# DUF6093 family protein (Streptomyces): Fv mutant series

Target, DUF6093 family protein from Streptomyces, numbered sequentially: MTSALDRLLAQGQMAARQLMTDRCRIEHSAGTDTTDDGQDIEQITTMYEGRCRVRPAAQAATTDRSGTVIVETWSYTVSVPLSVAGVRTGDAVQILASDDPALVGRRLRVKSIDRGTQITARRLACEEVAR

Starting binder, an antibody Fv, with VH and VL each numbered sequentially: VH: EVQLQQSGPDLVKPGASVKISCKTSGYTFTNSWMHWVKQSHGKSLEWIGGIKPNSGETSYNQKFKDKATMTVDKSSSTGYMELRSLTSEDSAVYYCTRGIVGDPYDVILPYWGQGTLVTVSS VL: DIQMTQTTSSLSASLGDRVTITCSASQGVGFDVNWYQQKPDGTVKLLIYYAKNLQSGVPSRFSGSGSGTDYSLTISNLEPEDIATYYCQQDDDYPATFGGGTKLEIK

The predicted pose of the binder on its target:
């Protein structure tokens, strides 16, 4: 089962990468340090920089246990190569290049990350953050 | 500040091997790809390959796959490239570089070492 | 392999000039063009990544443009420290490849 399926998945993963015509940087904040002179600095680690595919996402509404309607708001699905393993919920995404100039410079936050077998790309559900 | 400090120049005989070191500071060594680039005298730059220090994963330009071996020592934040079976065509300046945190095929090189001259003479 | 061609190998200009260095790819490379400066002492710096993005710490007189197969680096106000050789590079398709370089001299 593994050999033929593995080749098909690899072909799908390569095709998905070629459709990633956008470029992004994904950063994790580990909190704030204070320097010896008393200034606060944010500890930022780059988790990924490279190819991505940015697509608009549909908003979804759900109802909590009290009957209150919760509108989940995410603006975009950002797909990155499947090899990207370190991205976490809450990470910041900056769009560095795109054929759609309205996307360039947008700042997003990762709300959820798809996981599983037999996928061709890592899909990140992202909300747009205030500038 | 990000620094990549390479070992000094080597004069070697044909058929020998040389191992170039690249000691890094000012960034998280395990996070970014380390790449190696060859520059022959009077010629353009050639990408040799990259290594991800955290995992040891490598990606080689096929042209150099049988010539170069990249390794890392995470405890000293130092990368190495060994060139084997040297010929006069291997005489060049070799650079180590810090790449980005990306997949193996993303070659963007923000920071460079000072270069190491390797001269192969009989 | 994608061939990156810088047809001008050497270029002379006066201080204060606007200088444009060109680079052509053998096939489309999208945003995946980077520009490097190599000083005469061998020091190399990234200037521009993803065709148009200015690297941190690089003076704003440097800019990149282009799409498809044709790319350029522009220096809007030439300074003495800009004496260097300039290389374009693609990483759109394996393996990454560099142009032959354009040596910039100041009259």
């Amino acid at each position: 089962m593994t050999s033929a399926l593995d080749r098909l998945l690899a072909q799908g993963q390569m095709a998905a990468r070629q459709l990633m015509t956008d470029r992004c940087r994904i950063e994790h904040s580990a909190g704030t340090d204070t320097t010896d002179d008393g200034q606060d600095i944010e500890q930022i680690t780059t988790m990924y920089e490279g190819r991505c595919r940015v697509r608009p996402a549909a908003q979804a509404a759900t109802t909590d246990r009290s009957g209150t309607v919760i509108v989940e708001t995410w603006s975009y699905t950002v797909s990155v190569p499947l090899s990207v393993a370190g991205v976490r919920t809450g990470d910041a995404v900056q769009i560095l290049a795109s054929d759609d100039p309205a996307l360039v410079g947008r700042r997003l936050r990762v709300k959820s990350i798809d996981r599983g077998t037999q996928i061709t790309a890592r899909r990140l559900a992202c909300e747009e953050v205030a500038r | 500040e990000v620094q990549l400090q390479q070992s000094g120049p080597d004069l070697v005989k044909p058929g020998a091997s040389v191992k170039i070191s690249c000691k890094t500071s000012g960034y998280t060594f395990t996070n970014s790809w380390m790449h190696w680039v060859k520059q022959s005298h009077g010629k353009s730059l050639e990408w040799i390959g990259g290594i991800k220090p955290n995992s040891g994963e490598t990606s080689y330009n096929q042209k150099f796959k049988d010539k170069a071996t990249m390794t890392v020592d995470k405890s000293s934040s130092t990368g190495y490239m060994e060139l084997r079976s040297l010929t006069s065509e291997d005489s060049a300046v070799y650079y180590c570089t810090r790449g980005i945190v990306g997949d193996p095929y993303d070659v963007i090189l923000p920071y460079w070492g000072q270069g190491t001259l390797v001269t192969v003479s009989s | 392999d994608i061939q990156m061609t810088q047809t001008t190998s050497s270029l002379s200009a006066s201080l204060g000039d606007r200088v444009t260095i060109t680079c052509s790819a053998s096939q489309g490379v999208g945003f995946d063009v980077n520009w490097y400066q190599q000083k005469p002492d061998g020091t190399v710096k990234l200037l521009i990544y993803y065709a148009k993005n200015l690297q941190s710490g690089v003076p704003s007189r440097f800019s990149g443009s282009g799409s498809g197969t044709d790319y350029s680096l522009t220096i809007s106000n030439l300074e003495p420290e800009d004496i260097a050789t300039y290389y374009c590079q693609q990483d759109d398709d394996y393996p990454a490849t560099f142009g032959g370089g354009t040596k910039l001299e100041i009259k």

All structures and all effects on binding described here were computed with a structure prediction model; none was measured.

## 1. VH I100K/D106E with VL D92E

For the VH I100K/D106E, VL D92E variant, the predicted strength of binding shrank severely, and the starting design remained the parent. In that parent, VH I100, in CDR-H3, rested against target E49. VH D106, further along the same loop, formed a salt bridge with target R17, and VL D92, in CDR-L3, formed one with target R51. With all three replacements in place, the model no longer settled on a reliable way of docking the binder, so there were no new contacts to compare.

The two aspartate-to-glutamate replacements kept the negative charge and only lengthened the side chain. Lysine at 100 could in principle have paired with E49, so charge alone does not account for the collapse. The mutant does not show which of the three replacements was responsible.

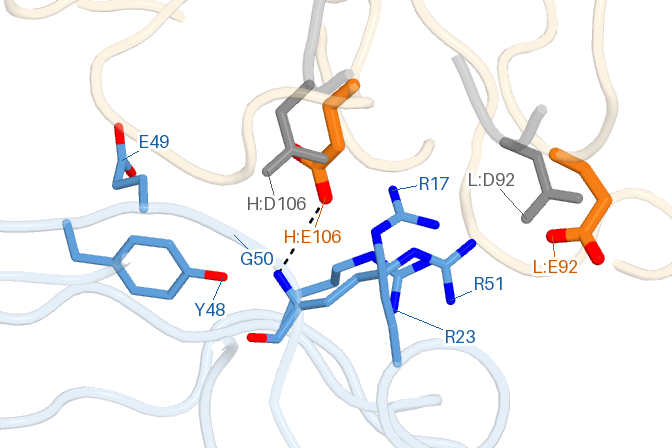
Close-up of VH D106E and VL D92E, with the old side chains in gray, the new ones in orange and target residues including R17, E49 and R51 in blue. In every panel, a dashed line is a polar contact in that particular model; only those that persist from model to model count as bonds in the text.

## 2. VH T30A/S32Y/I108L

The VH T30A/S32Y/I108L variant of the binder gained affinity in the model, and it became the new parent. T30 and S32 are in CDR-H1 and I108 is in CDR-H3; none of them had a steady contact with the target beforehand. A30 made none either. Y32 grazed target T46, and L108 lightly touched target E49.

Two larger changes appeared at residues that had not been replaced. VH D103, already paired with target R17, now also lay against it, and VH Y105 came to rest on target M14. The larger side chain of tyrosine probably explains why position 32 now reached the target when serine had not. The three replacements were not separated, so the gain belongs to the set.

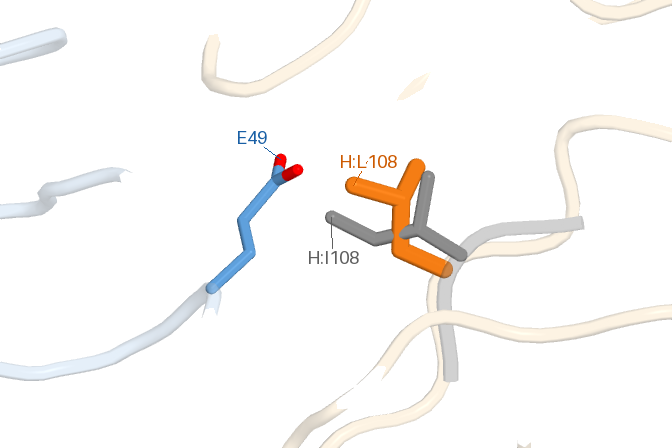
Close-up of VH I108L beside target E49.

## 3. VH V101P with VL D92N

Binding to the target under VH V101P, VL D92N was predicted to be preserved, at about the parent's level, and the parent was kept. VH V101, in CDR-H3, touched target T46, M47 and Y48, and its backbone hydrogen-bonded with the backbone of E49. P101 kept that backbone bond and the contacts with T46 and Y48, but lost M47.

VL D92 had held target R51 in two ways, through a backbone hydrogen bond and a side-chain salt bridge. N92 kept only the first, as expected for a side chain without a charge. Elsewhere, VL Y50 gained a hydrogen bond to target E49, while VH Y105 moved off M14. These gains and losses may have roughly offset each other.

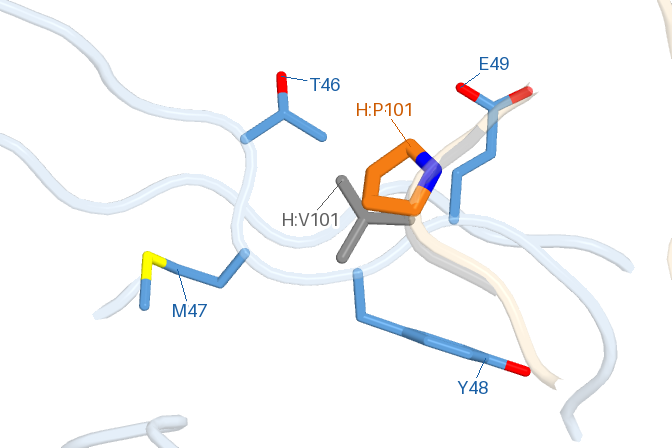
Close-up of VH V101P near target T46, M47, Y48 and E49.

## 4. VH V101P with VL Y94S

Computed for VH V101P, VL Y94S: essentially unaltered binding to the target. The parent stayed in place. This time P101 kept every contact V101 had made, with target T46, M47 and Y48, along with the backbone pairing to E49. VL Y50 again gained a hydrogen bond to E49.

VL Y94, in CDR-L3, had no steady contact with the target, and neither did S94. Swapping a large aromatic side chain for a small polar one probably cost little because the target was not relying on it.

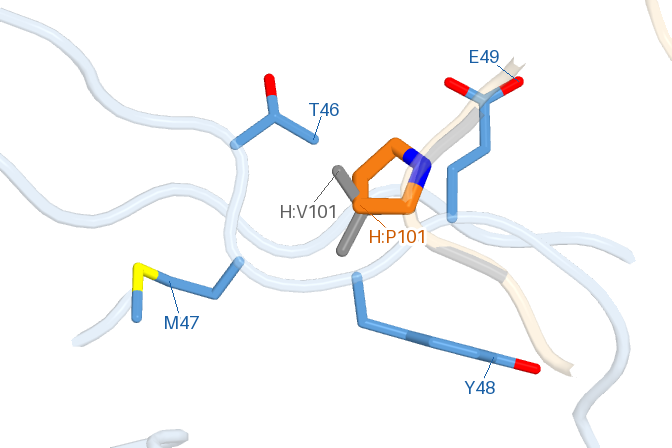
Close-up of VH V101P near target T46, M47, Y48 and E49, from the mutant that also carried VL Y94S.

## 5. VL Y49N/Y50F/N53I

The VL Y49N/Y50F/N53I variant's engagement with the target likely faded, by a clear margin, and the parent was retained. Y49 is a framework residue next to CDR-L2, and Y50 and N53 belong to that loop. In the parent, Y49 lightly touched target R25, E49 and L96, Y50 lay on R23 and L96, and the side chain of N53 hydrogen-bonded to the backbone of L96.

After replacement, N49 only brushed R23, F50 lay on T21 and R23, and I53 had a faint contact with A97. The whole binder also shifted on the target. New polar contacts formed, including salt bridges from VH D106 to R51 and from VL K52 to D99, but VH I100 came away from E49 and VL F31 from A97. Isoleucine cannot hydrogen-bond through its side chain, so losing the N53 anchor on L96 may be part of the reason.

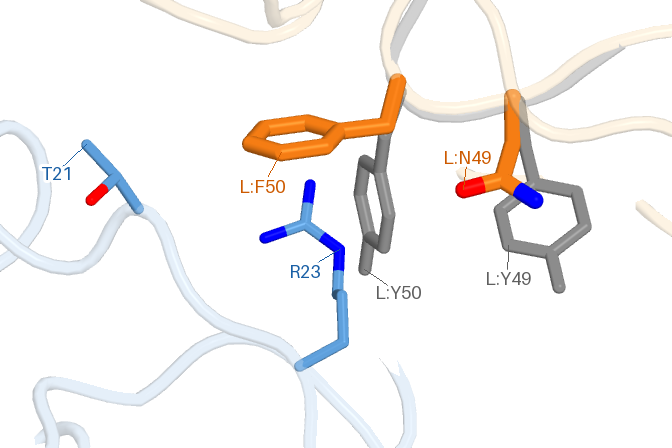
Close-up of VL Y50F and Y49N near target T21 and R23, with the old binder laid onto the new pose.

## 6. VH L108F with VL F31L/D32P

For the VH L108F, VL F31L/D32P variant, the predicted strength of binding shrank clearly, and the parent was unchanged. VH L108 had only grazed target E49; F108 lay against R23 instead. In CDR-L1, VL F31 had covered target A97, S98 and D99, whereas L31 covered T21, S98 and D99.

VL D32, its neighbor, had formed salt bridges with both R23 and R51. P32 kept no more than a light touch on R51. VL D92 also lost its salt bridge and its backbone hydrogen bond to R51, so that arginine was left with much less to hold it. Proline has no charge to offer the two arginines, which is a plausible contributor, although the other replacements may have mattered too.

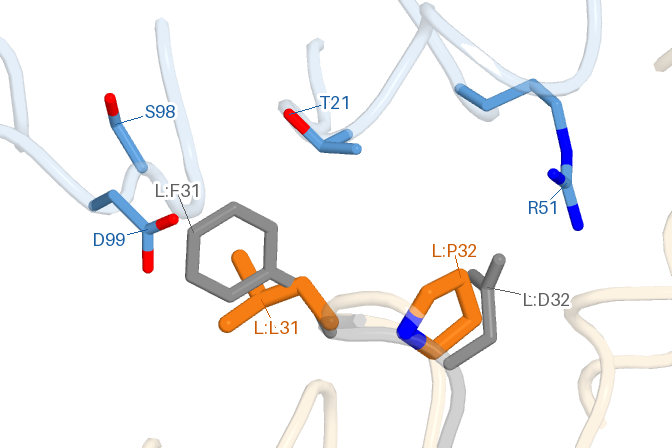
Close-up of VL F31L and D32P near target T21, R51, S98 and D99, with the old binder laid onto the new pose.

## 7. VH V101P/P104I/P110D

The VH V101P/P104I/P110D variant of the binder gained affinity in the model, and it became the new parent, with the replacements from mutant 2 still in place. All three positions are in CDR-H3. P101 kept its contacts with target T46 and Y48 and the backbone bond to E49, again without M47. P104 had lightly touched target S83 and I104 touched nothing; position 110 was clear of the target before and after.

VL Y50 now both lay against E49 and hydrogen-bonded to it, while VL D92 lost its backbone hydrogen bond to R51. The same Y50 hydrogen bond had appeared in mutants 3 and 4 without any improvement, so it is not a sufficient explanation. The contacts leave the gain largely unexplained, and it cannot be assigned to any one replacement.

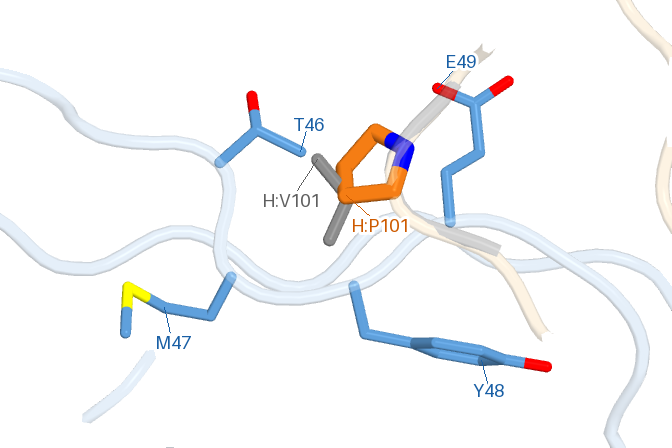
Close-up of VH V101P near target T46, M47, Y48 and E49, from the mutant that also carried VH P104I and P110D.

## 8. VH I100N with VL Y50E

Binding to the target under VH I100N, VL Y50E was predicted to be badly impaired, and the parent was kept. VH I100 had been resting on target E49. VL Y50 had been one of the busiest light-chain residues, lying across target R23, E49 and L96 and hydrogen-bonding to E49.

With both replaced, the model found no dependable placement for the binder. Glutamate at 50 would bring a negative charge close to E49, which is also negative, and that may have contributed. I100N was present as well, so the two effects cannot be separated.

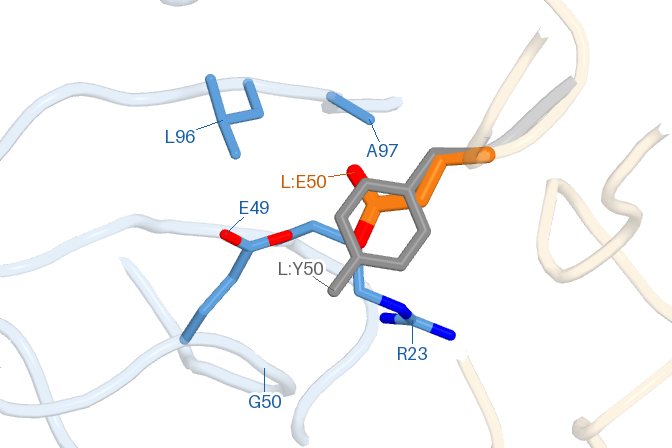
Close-up of VL Y50E near target R23, E49 and L96, with the variant laid onto the earlier design's pose.

## 9. VL A51V/D92N

Computed for VL A51V/D92N: tighter binding to the target. This mutant became the new parent, adding its two replacements to those already carried. A51, in CDR-L2, did not touch the target, and neither did V51. D92 had a salt bridge with target R51; N92 made only slight contact with it. The hydrogen bond from VL Y50 to E49 was lost too.

On contacts alone, this looks like a loss, so the improvement is not explained by them. VL D32 still paired with R51, which may be why the charge at 92 could be spared.

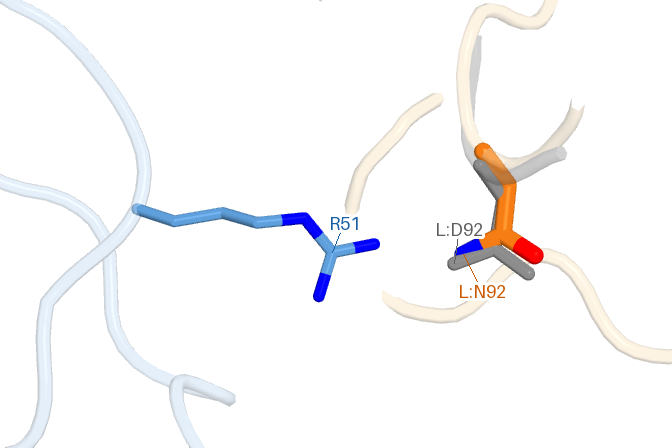
Close-up of VL D92N beside target R51.

## 10. VH Y105H with VL F31I/D32T

The VH Y105H, VL F31I/D32T variant's engagement with the target likely faded, and by a large amount; the parent stood. VH Y105 had rested on target M14 and R17, while H105 only skimmed R17 and R51. VL F31 had covered R23, A97, S98 and D99, while I31 covered D22, A97 and S98. VL D32 lost its salt bridges with R23 and R51, leaving T32 with a weak contact to R23.

VH D106 switched its salt bridge from R17 to R51, and VH D103 gained a hydrogen bond to S83, but these did not rescue the prediction. Threonine is uncharged, so it could not replace aspartate's pairing with the arginines, and this probably accounts for some of the damage.

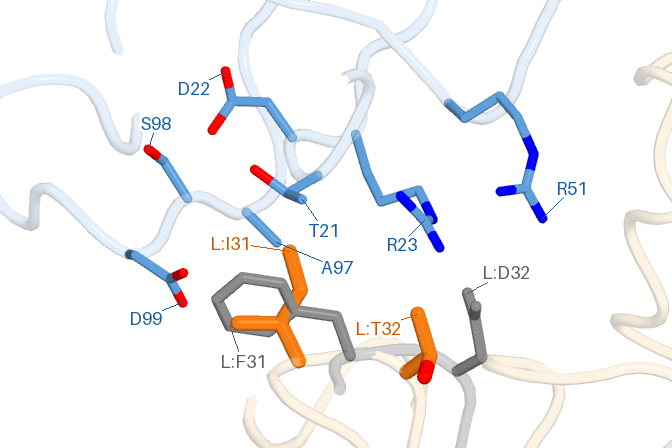
Close-up of VL F31I and D32T near target residues including D22, R23, R51, A97 and S98.

## 11. VH P101Y/G102N with VL F31A

For the VH P101Y/G102N, VL F31A variant, the predicted strength of binding shrank drastically, and the parent was kept. VH P101 had lain on target T46 and Y48 and shared a backbone bond with E49. Next to it, G102 lightly touched Y48 and E49. On the light chain, F31 covered R23, A97, S98 and D99.

No trustworthy docking remained after the replacements. Alanine is far too small to reproduce phenylalanine's broad contact, a likely weakness of this mutant, but the bulkier residues at 101 and 102 could equally have been to blame.

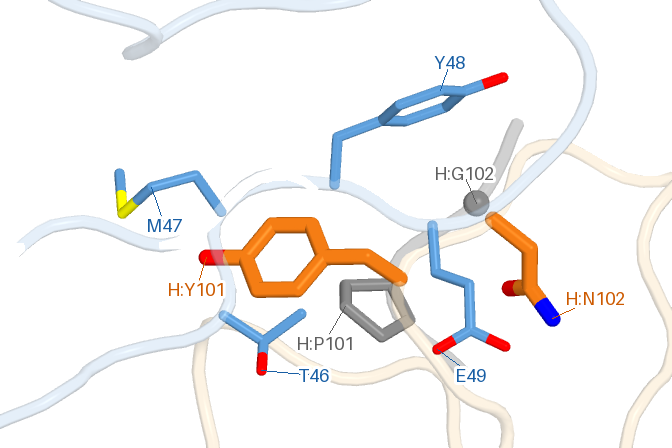
Close-up of VH P101Y and G102N near target T46, M47, Y48 and E49, with the variant laid onto the earlier design's pose.

## 12. VH Y32T/P101R/D103P

The VH Y32T/P101R/D103P variant of the binder lost affinity heavily in the model, and the parent did not change. Y32 had only brushed target T46. P101 held its place along T46, Y48 and E49, and D103 formed a salt bridge with target R17.

Once again the predicted complex fell apart. Proline at 103 carries no charge and cannot pair with R17, which may have been costly, but the arginine at 101 was introduced at the same time and its share is unknown.

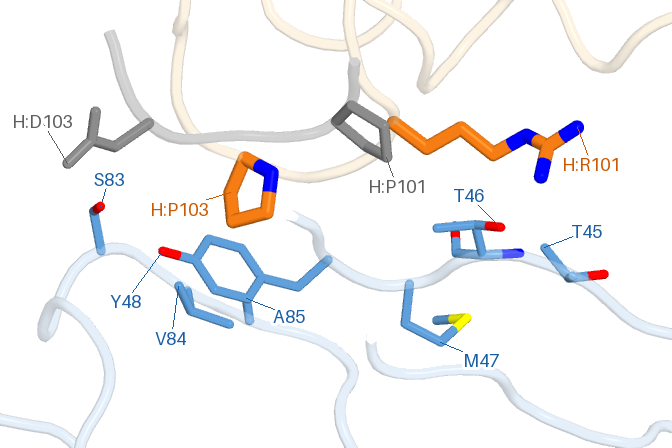
Close-up of VH D103P and P101R near target residues including T46, Y48 and S83, with the variant laid onto the earlier design's pose.

## 13. VH N54G/S55N

Binding to the target under VH N54G/S55N was predicted to be preserved, with no meaningful difference from the parent, which was kept. Both residues are in CDR-H2, and neither had a steady contact with the target before or after replacement. The lack of contact probably explains the lack of effect.

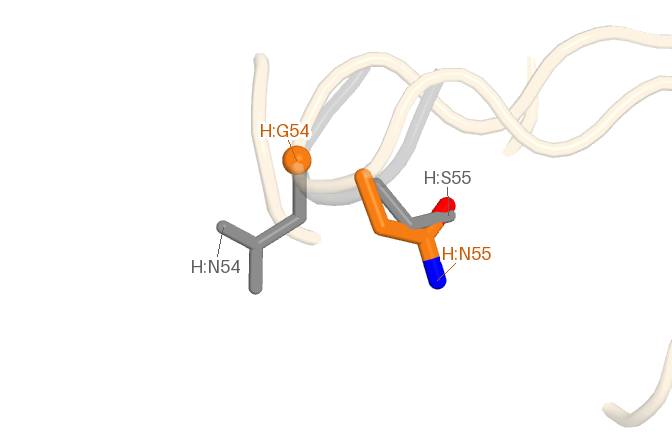
Close-up of VH N54G and S55N, with no target residue close enough to be drawn.

## 14. VH I100N with VL D32E/N53Y

Computed for VH I100N, VL D32E/N53Y: far weaker binding to the target. The parent was retained. VH I100 had rested on target E49, VL D32 had formed salt bridges with R23 and R51, and the side chain of VL N53 had hydrogen-bonded to the backbone of L96. None of these could be traced in the mutant, because the model gave no credible arrangement.

D32E kept the negative charge, so loss of charge cannot be the reason here. I100N had also been present in mutant 8, and the exchange of a greasy side chain for a polar one is a reasonable suspect, though still an unisolated one.

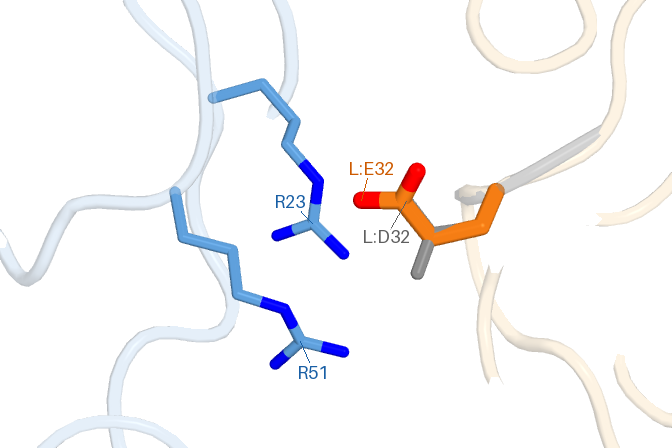
Close-up of VL D32E near target R23 and R51, with the variant laid onto the earlier design's pose.

## The final design

The best design was the parent set by mutant 9, predicted to bind far better than the starting design. It carried VH T30A/S32Y/V101P/P104I/I108L/P110D and VL A51V/D92N.

Final binder, VH and VL: VH: EVQLQQSGPDLVKPGASVKISCKTSGYTFANYWMHWVKQSHGKSLEWIGGIKPNSGETSYNQKFKDKATMTVDKSSSTGYMELRSLTSEDSAVYYCTRGIPGDIYDVLLDYWGQGTLVTVSS VL: DIQMTQTTSSLSASLGDRVTITCSASQGVGFDVNWYQQKPDGTVKLLIYYVKNLQSGVPSRFSGSGSGTDYSLTISNLEPEDIATYYCQQDNDYPATFGGGTKLEIK

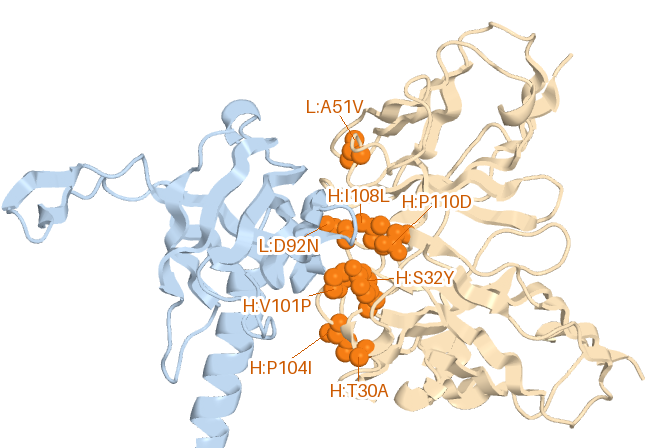
The whole final complex, with the target in pale blue, the binder in pale orange and the side chains that differ from the start as orange spheres.

## What this target wants from a binder

The predictions favor a binder that answers the target's arginines with acidic side chains. VH D103 and D106 paired with R17, and VL D32 with R23 and R51. Every mutant that replaced one of them was predicted to be worse, including those with glutamate at VH 106 or VL 32, so aspartate is the safer choice, although other replacements were always present. VL 92 was the exception: asparagine there accompanied one neutral result and one gain.

Around these charges, the predictions favor keeping VH I100 against E49, since lysine and asparagine there always came with a collapse. VH 101 tolerated proline in three mutants, with its backbone bond to E49 intact, while tyrosine and arginine appeared only in failures. VH Y105, on M14 and R17, is also best left alone on present evidence.

On the light chain, the aromatic residues F31 and Y50 covered much of the surface around R23 and L96 to D99, and no substitute tried at either, even leucine or phenylalanine, came with a good result. Y49 and N53, which hydrogen-bond to R25 and to the backbone of L96, also look worth keeping.

Positions without a steady contact were the most forgiving. Changes in CDR-H2 and at VL 94 made no difference, and replacements at VH 30, VH 110 and VL 51 accompanied gains that the contacts do not explain.